The binder covered a patch of strands and neighbouring loops on a bacterial Cupin 2 domain-containing protein, where aromatic side chains lay among charged and polar ones. It was a nanobody (VHH), and residues are numbered sequentially along each chain rather than by an antibody scheme. All structures and changes in binding described here were computed, and none was checked by experiment.

Target sequence: MPDNGNLLDRLPPPGGDESFDTLFERAGTRIERIVSHGHASPPGFWYDQEQAEWVIVVQGEAVLAFADGERREMRAGDWVTIAPHRRHRVESTGPATVWLAVHVDS

Starting nanobody: EVQLVESGGGLVQPGGSLTLSCAASGFTFPPKLMAWYRQAPGKKRELVAGVLVTGTKMYMDSVKGRFTISRDNAKNSVYLQMNSLRAEDTAVYYCAANRTYSFDPDYWGQGTLVTVSS

In the starting model, the nanobody's CDR2 paired with the target backbone, K57 with target D48 and Y59 with target W46. Binder T54, T56 and M58 lay against target R30 and the aromatic stretch from F45 to Y47, while framework residues touched target F45 and R87. CDR3 reached target D17, F20 and P42. Each mutant was made from the running best, initially this design, and compared with it.

The double mutant T56->V/F103->N scored below the starting design. In CDR2, T56 had rested against target Y47, and in CDR3, F103 had covered target P42. The mutant could not be placed reliably on the target. Losing either the threonine hydroxyl or the phenyl ring may have mattered, but this pair did not separate the effects.

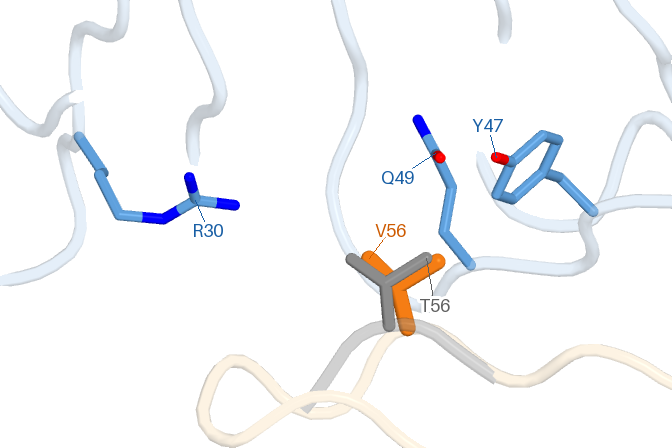
T56->V near target R30, Y47 and Q49, with the old side chain in gray, the new one in orange and target residues in blue. Here and below, any dashes link polar atoms that lie close in one sampled model; the discussion ignores those that don't recur across predictions.

With Y101->N, the nanobody was predicted to bind more weakly. The CDR3 tyrosine had packed against target F20, whereas the asparagine mutant had no dependable binding geometry. A short, polar amide probably offered too little nonpolar surface to a phenyl ring.

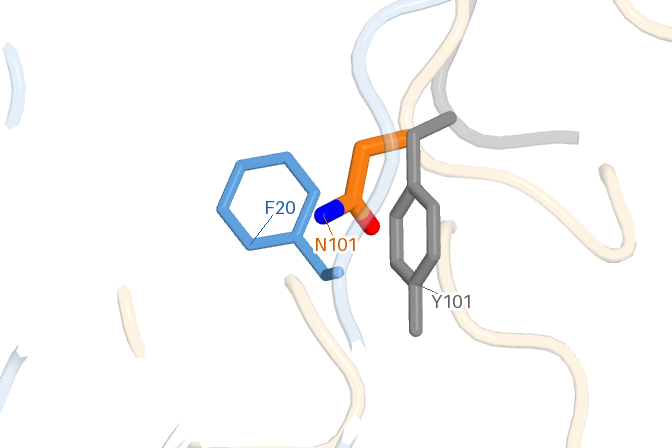
Y101->N beside target F20.

T54->F/Y101->M was a poorer predicted binder than the starting design. It put a bulky ring where threonine had touched target R30, and a flexible chain where tyrosine had met target F20. Crowding at position 54 and loss of aromatic packing at 101 were both plausible causes, but the modelled complex was too uncertain to show new contacts.

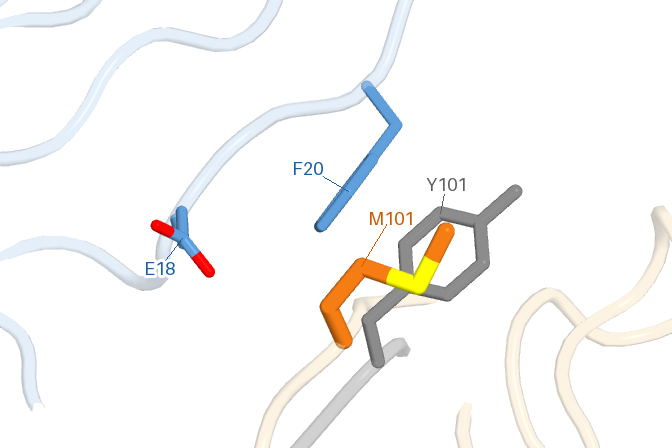
Y101->M with target E18 and F20.

The modelled interface deteriorated with F103->H. Phenylalanine had lain against target P42, and no reliable placement emerged with histidine. Proline rings often pack well on aromatic faces, so the smaller, more polar imidazole may have been a less suitable partner. The starting design remained the running best.

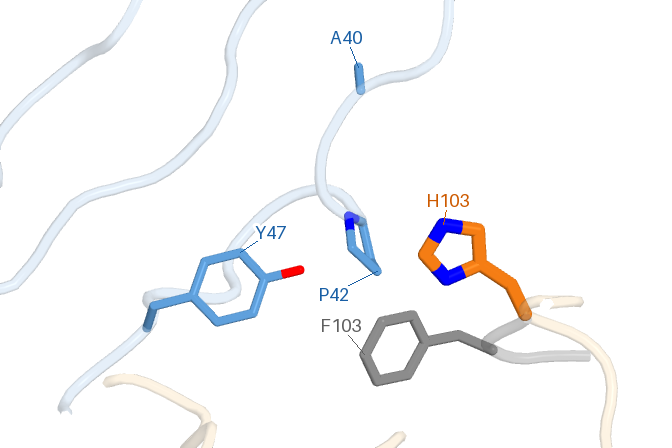
F103->H, superimposed on the earlier design's pose, with target A40, P42 and Y47.

T54->S scored above the starting design and became the running best. Serine kept the hydroxyl of threonine and dropped its methyl group, yet it lay against target R30 just as threonine had. The contacts therefore did not explain the gain, although an unbranched residue may have fitted this part of CDR2 more easily.

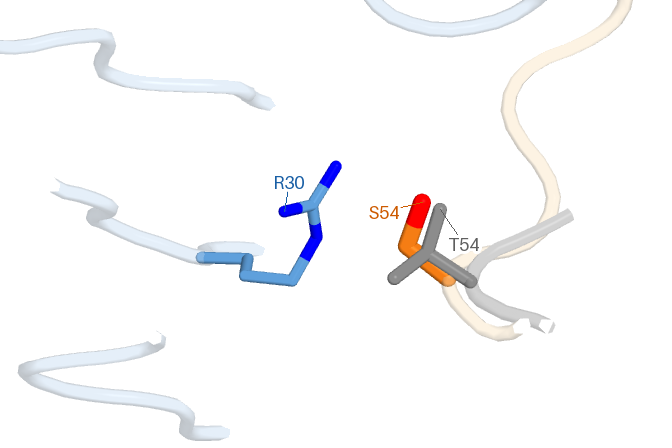
T54->S next to target R30.

S54->G/Y101->F was predicted to bind far more tightly, and both substitutions were carried forward. Where serine had simply touched target R30, glycine formed a hydrogen bond to it through the backbone. F101 kept the contact with target F20 and also lay against target S19. Elsewhere, the backbone of binder K57 gained a hydrogen bond to target Q49, while binder T56 lost its packing against that residue.

Glycine may have let the loop approach the arginine more closely, and phenylalanine preserved an aromatic ring without a hydroxyl to accommodate. Because the substitutions came together, neither could be credited alone.

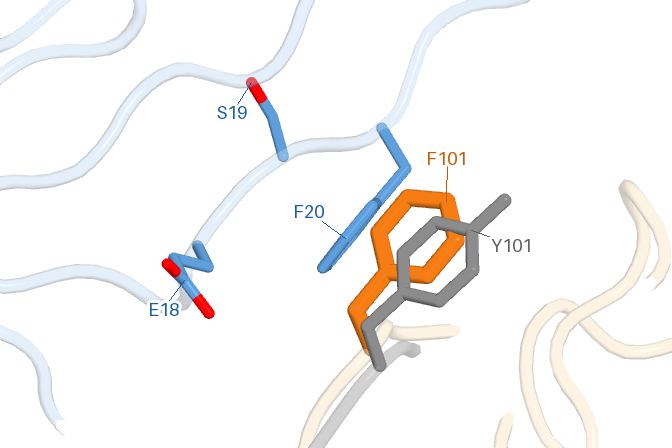
Y101->F with target E18, S19 and F20.

On this new background, T56->V scored far below the running best. Threonine had been hydrogen bonded to target R30 while packing against target Y47, and the valine mutant found no trustworthy pose. Valine has nearly the same shape as threonine but carries a methyl in place of the hydroxyl, so the comparison pointed to the hydroxyl as the important feature.

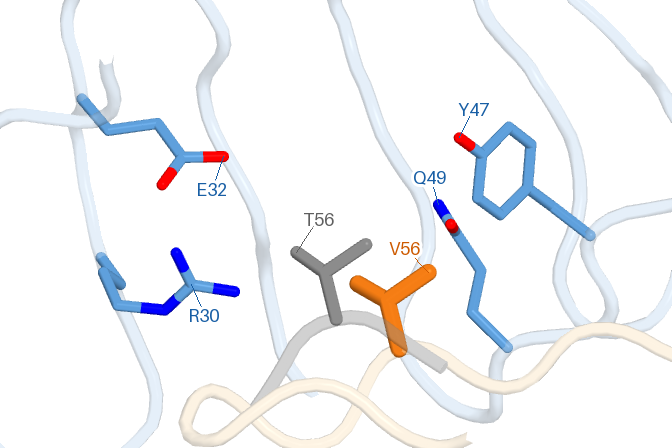
T56->V among target R30, E32, Y47 and Q49.

T56->S/M58->W made the modelled interface deteriorate sharply. In CDR2, M58 had fitted against target P42, F45 and Y47, and the mutant's position on the target was left uncertain. A rigid indole may have been too large for a site occupied by flexible methionine. Serine retained a hydroxyl at 56, but its missing methyl could also have cost packing against target Y47.

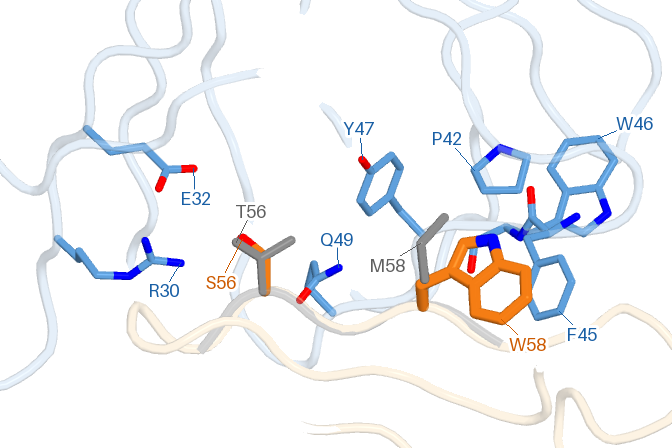
T56->S/M58->W, overlaid on the earlier design's pose, with target residues including R30, P42, F45 and Y47.

K57->Q was a much poorer predicted binder than the running best. Glutamine preserved the backbone pairing with target D48, but the backbone hydrogen bond to target Q49 disappeared. A side chain can influence bonds that it does not make itself, perhaps here by shifting the loop. The substitution also removed a positive charge beside an acidic stretch of the target.

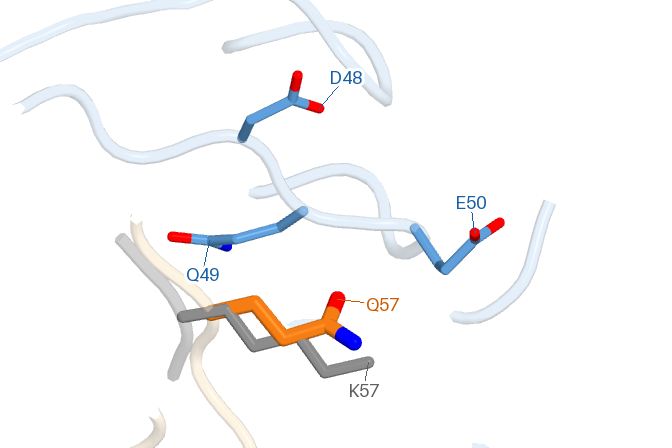
K57->Q alongside target D48, Q49 and E50.

With F101->N, predicted binding became far weaker. The phenyl ring had lain against target S19 and F20, and without it the complex could not be modelled with confidence. Asparagine had now fared worse than both tyrosine and phenylalanine here, which suggested a need for a broad, largely nonpolar side chain.

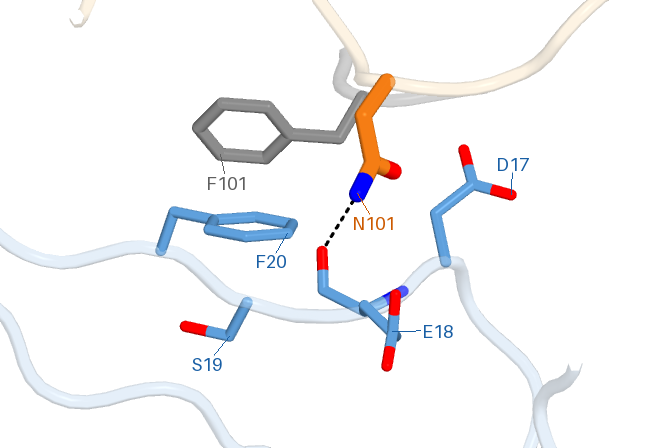
F101->N with target D17, E18, S19 and F20.

L52->R/T56->I scored far below the running best. Arginine at CDR2 position 52 touched target F20, as leucine had. Isoleucine packed against target Y47 and Q49 but could not make threonine's hydrogen bond to target R30. The losses spread along the binder loop: the backbone bonds from G54 to target R30 and from K57 to target Q49 vanished, as did the packing of Y59 against target D48.

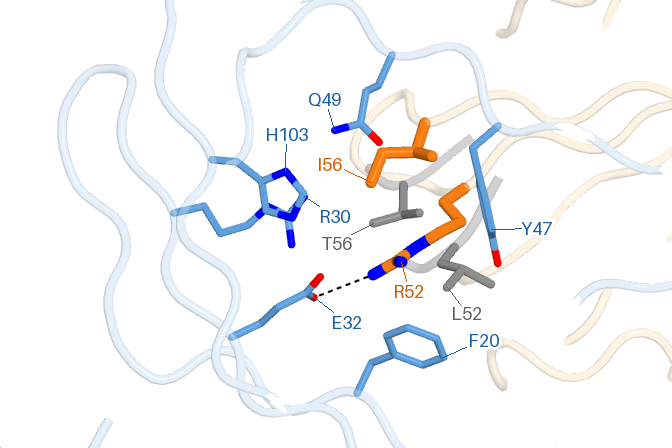
L52->R/T56->I with target residues including F20, R30, Y47 and Q49.

Made alone, L52->R improved the modelled interface and joined G54 and F101 in the running best. Arginine kept the contact with target F20 and added a hydrogen bond to target Y47. Its aliphatic stem probably stood in for leucine while its polar tip reached a new partner. This mutant differed from the preceding one only at position 56, which identified isoleucine as the damaging member of that pair. A helpful substitution had been hidden by a harmful one.

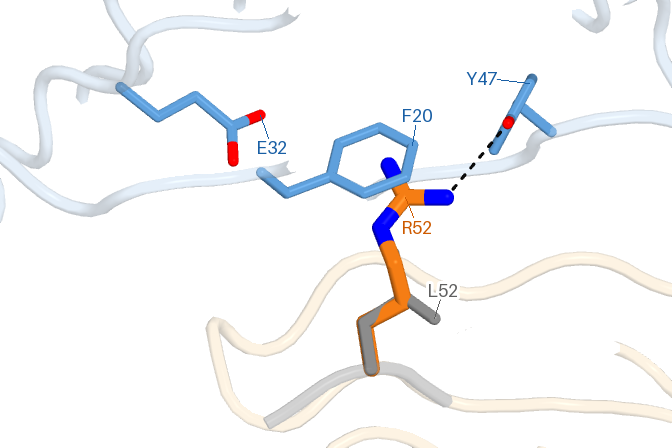
L52->R near target F20, E32 and Y47.

T56->I/S102->K was predicted to bind much more weakly than the new running best. In CDR3, serine had only grazed target D17, whereas lysine packed against it, as did binder T100. Isoleucine still touched target Y47, but the hydrogen bond to target R30 was gone, along with the backbone bonds from binder G54 to target R30 and binder K57 to target Q49.

Binder R52 exchanged its hydrogen bond to target Y47 for a salt bridge with target E32, and it came close to the like charge of target R30. The new contacts evidently did not compensate. The repeated pattern of losses implicated isoleucine, although the effect of K102 alone remained unknown.

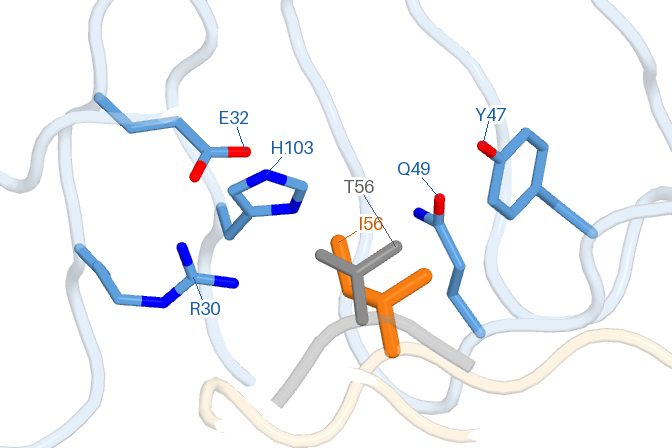
T56->I amid target R30, E32, Y47, Q49 and H103.

The modelled interface deteriorated greatly with R52->F. Arginine had combined packing against target F20 with a hydrogen bond to target Y47, and the mutant yielded no credible placement. A phenyl ring could not supply that bond. Leucine had also lacked it and still held a defined pose, however, so the ring's width and rigidity may have contributed.

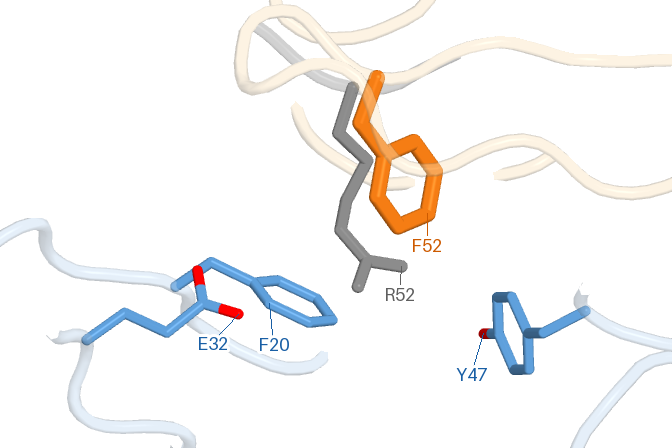
R52->F with target F20, E32 and Y47.

K57->N scored below the running best. In that design, which now contained R52, the lysine formed a salt bridge with target E50 besides its backbone bonds to target D48 and Q49. Asparagine kept only the pairing with D48, while binder T56 gained some packing against target Q49. As with glutamine, a neutral amide seemed able to preserve the main-chain pairing but not the fuller fit to this acidic loop.

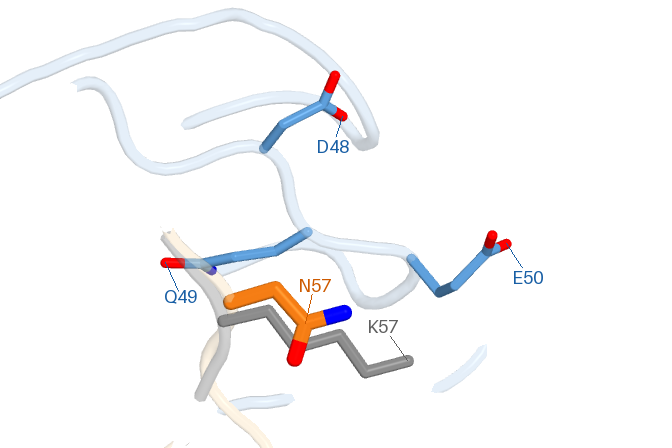
K57->N beside target D48, Q49 and E50.

F101->G gave a far poorer predicted binder. The packing against target S19 and F20 was lost, and glycine made no persistent contact in its place. Binder S102 gained packing and a hydrogen bond with target D17, but in CDR2, R52 lost its bond to target Y47 and K57 its backbone bond to target Q49. The ring in CDR3 therefore appeared to help seat the other loop as well.

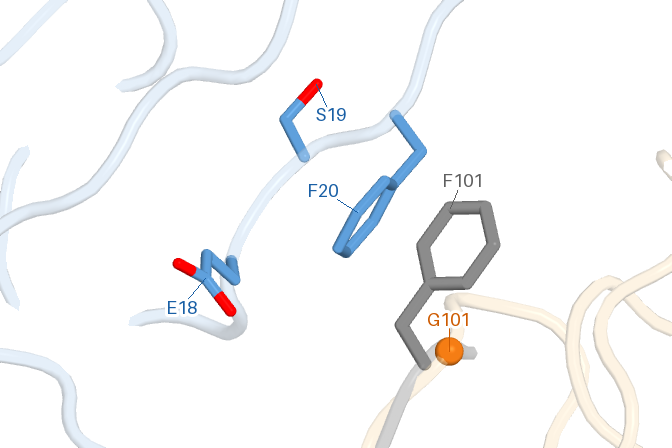
F101->G near target E18, S19 and F20.

K57->L/Y59->V was predicted to bind far more weakly, leaving the running best unchanged. Both original residues had paired with the target backbone, while lysine also reached target E50 and tyrosine lay against target D48. The mutant had no well-defined pose. Although its main chain could in principle make the same bonds, loss of the charge, the ring or both may have left that pairing poorly supported.

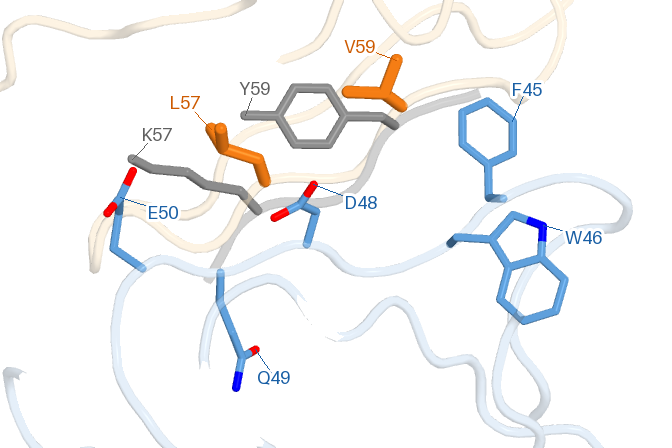
K57->L/Y59->V with target F45, W46, D48, Q49 and E50.

The best design overall was L52->R/T54->G/Y101->F, which scored far above the starting nanobody and had a confidently modelled interface.

Final nanobody: EVQLVESGGGLVQPGGSLTLSCAASGFTFPPKLMAWYRQAPGKKRELVAGVRVGGTKMYMDSVKGRFTISRDNAKNSVYLQMNSLRAEDTAVYYCAANRTFSFDPDYWGQGTLVTVSS

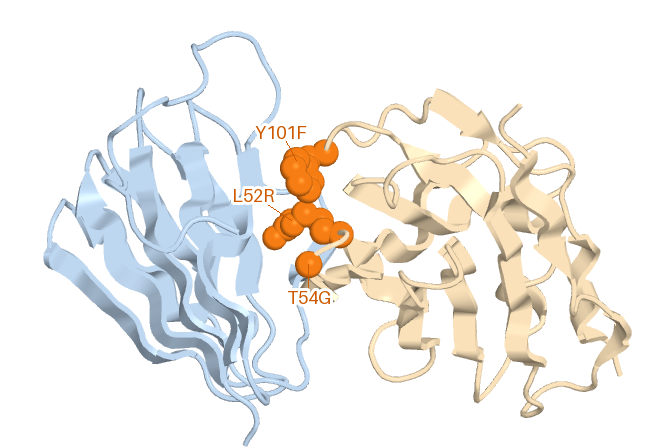
The whole final complex, with the target in pale blue, the binder in pale orange and the side chains that differ from the start as orange spheres.

Taken together, the predictions favored a binder whose CDR2 paired with the target backbone at W46 and D48, with polar contacts around that pairing. They favored arginine at binder position 52 to span target F20 and Y47, a small residue at 54 beside target R30, and threonine at 56 to offer R30 a hydroxyl while packing against Y47. Lysine at 57 suited the acidic loop containing target E50. Binder M58 and Y59 were retained, though replaced only in double mutants, and the contacts of framework L47, M60, D61 and K64 and of CDR3 T100 went untested.

In CDR3, the predictions favored phenyl rings at 101, against target S19 and F20, and at 103, against target P42. The changes to avoid were small or more polar replacements for those rings, valine or isoleucine at 56, neutral amides at 57 and phenylalanine at 52. On this surface, the better predicted binders kept aromatic packing in CDR3 and preserved the hydrogen bonds of CDR2.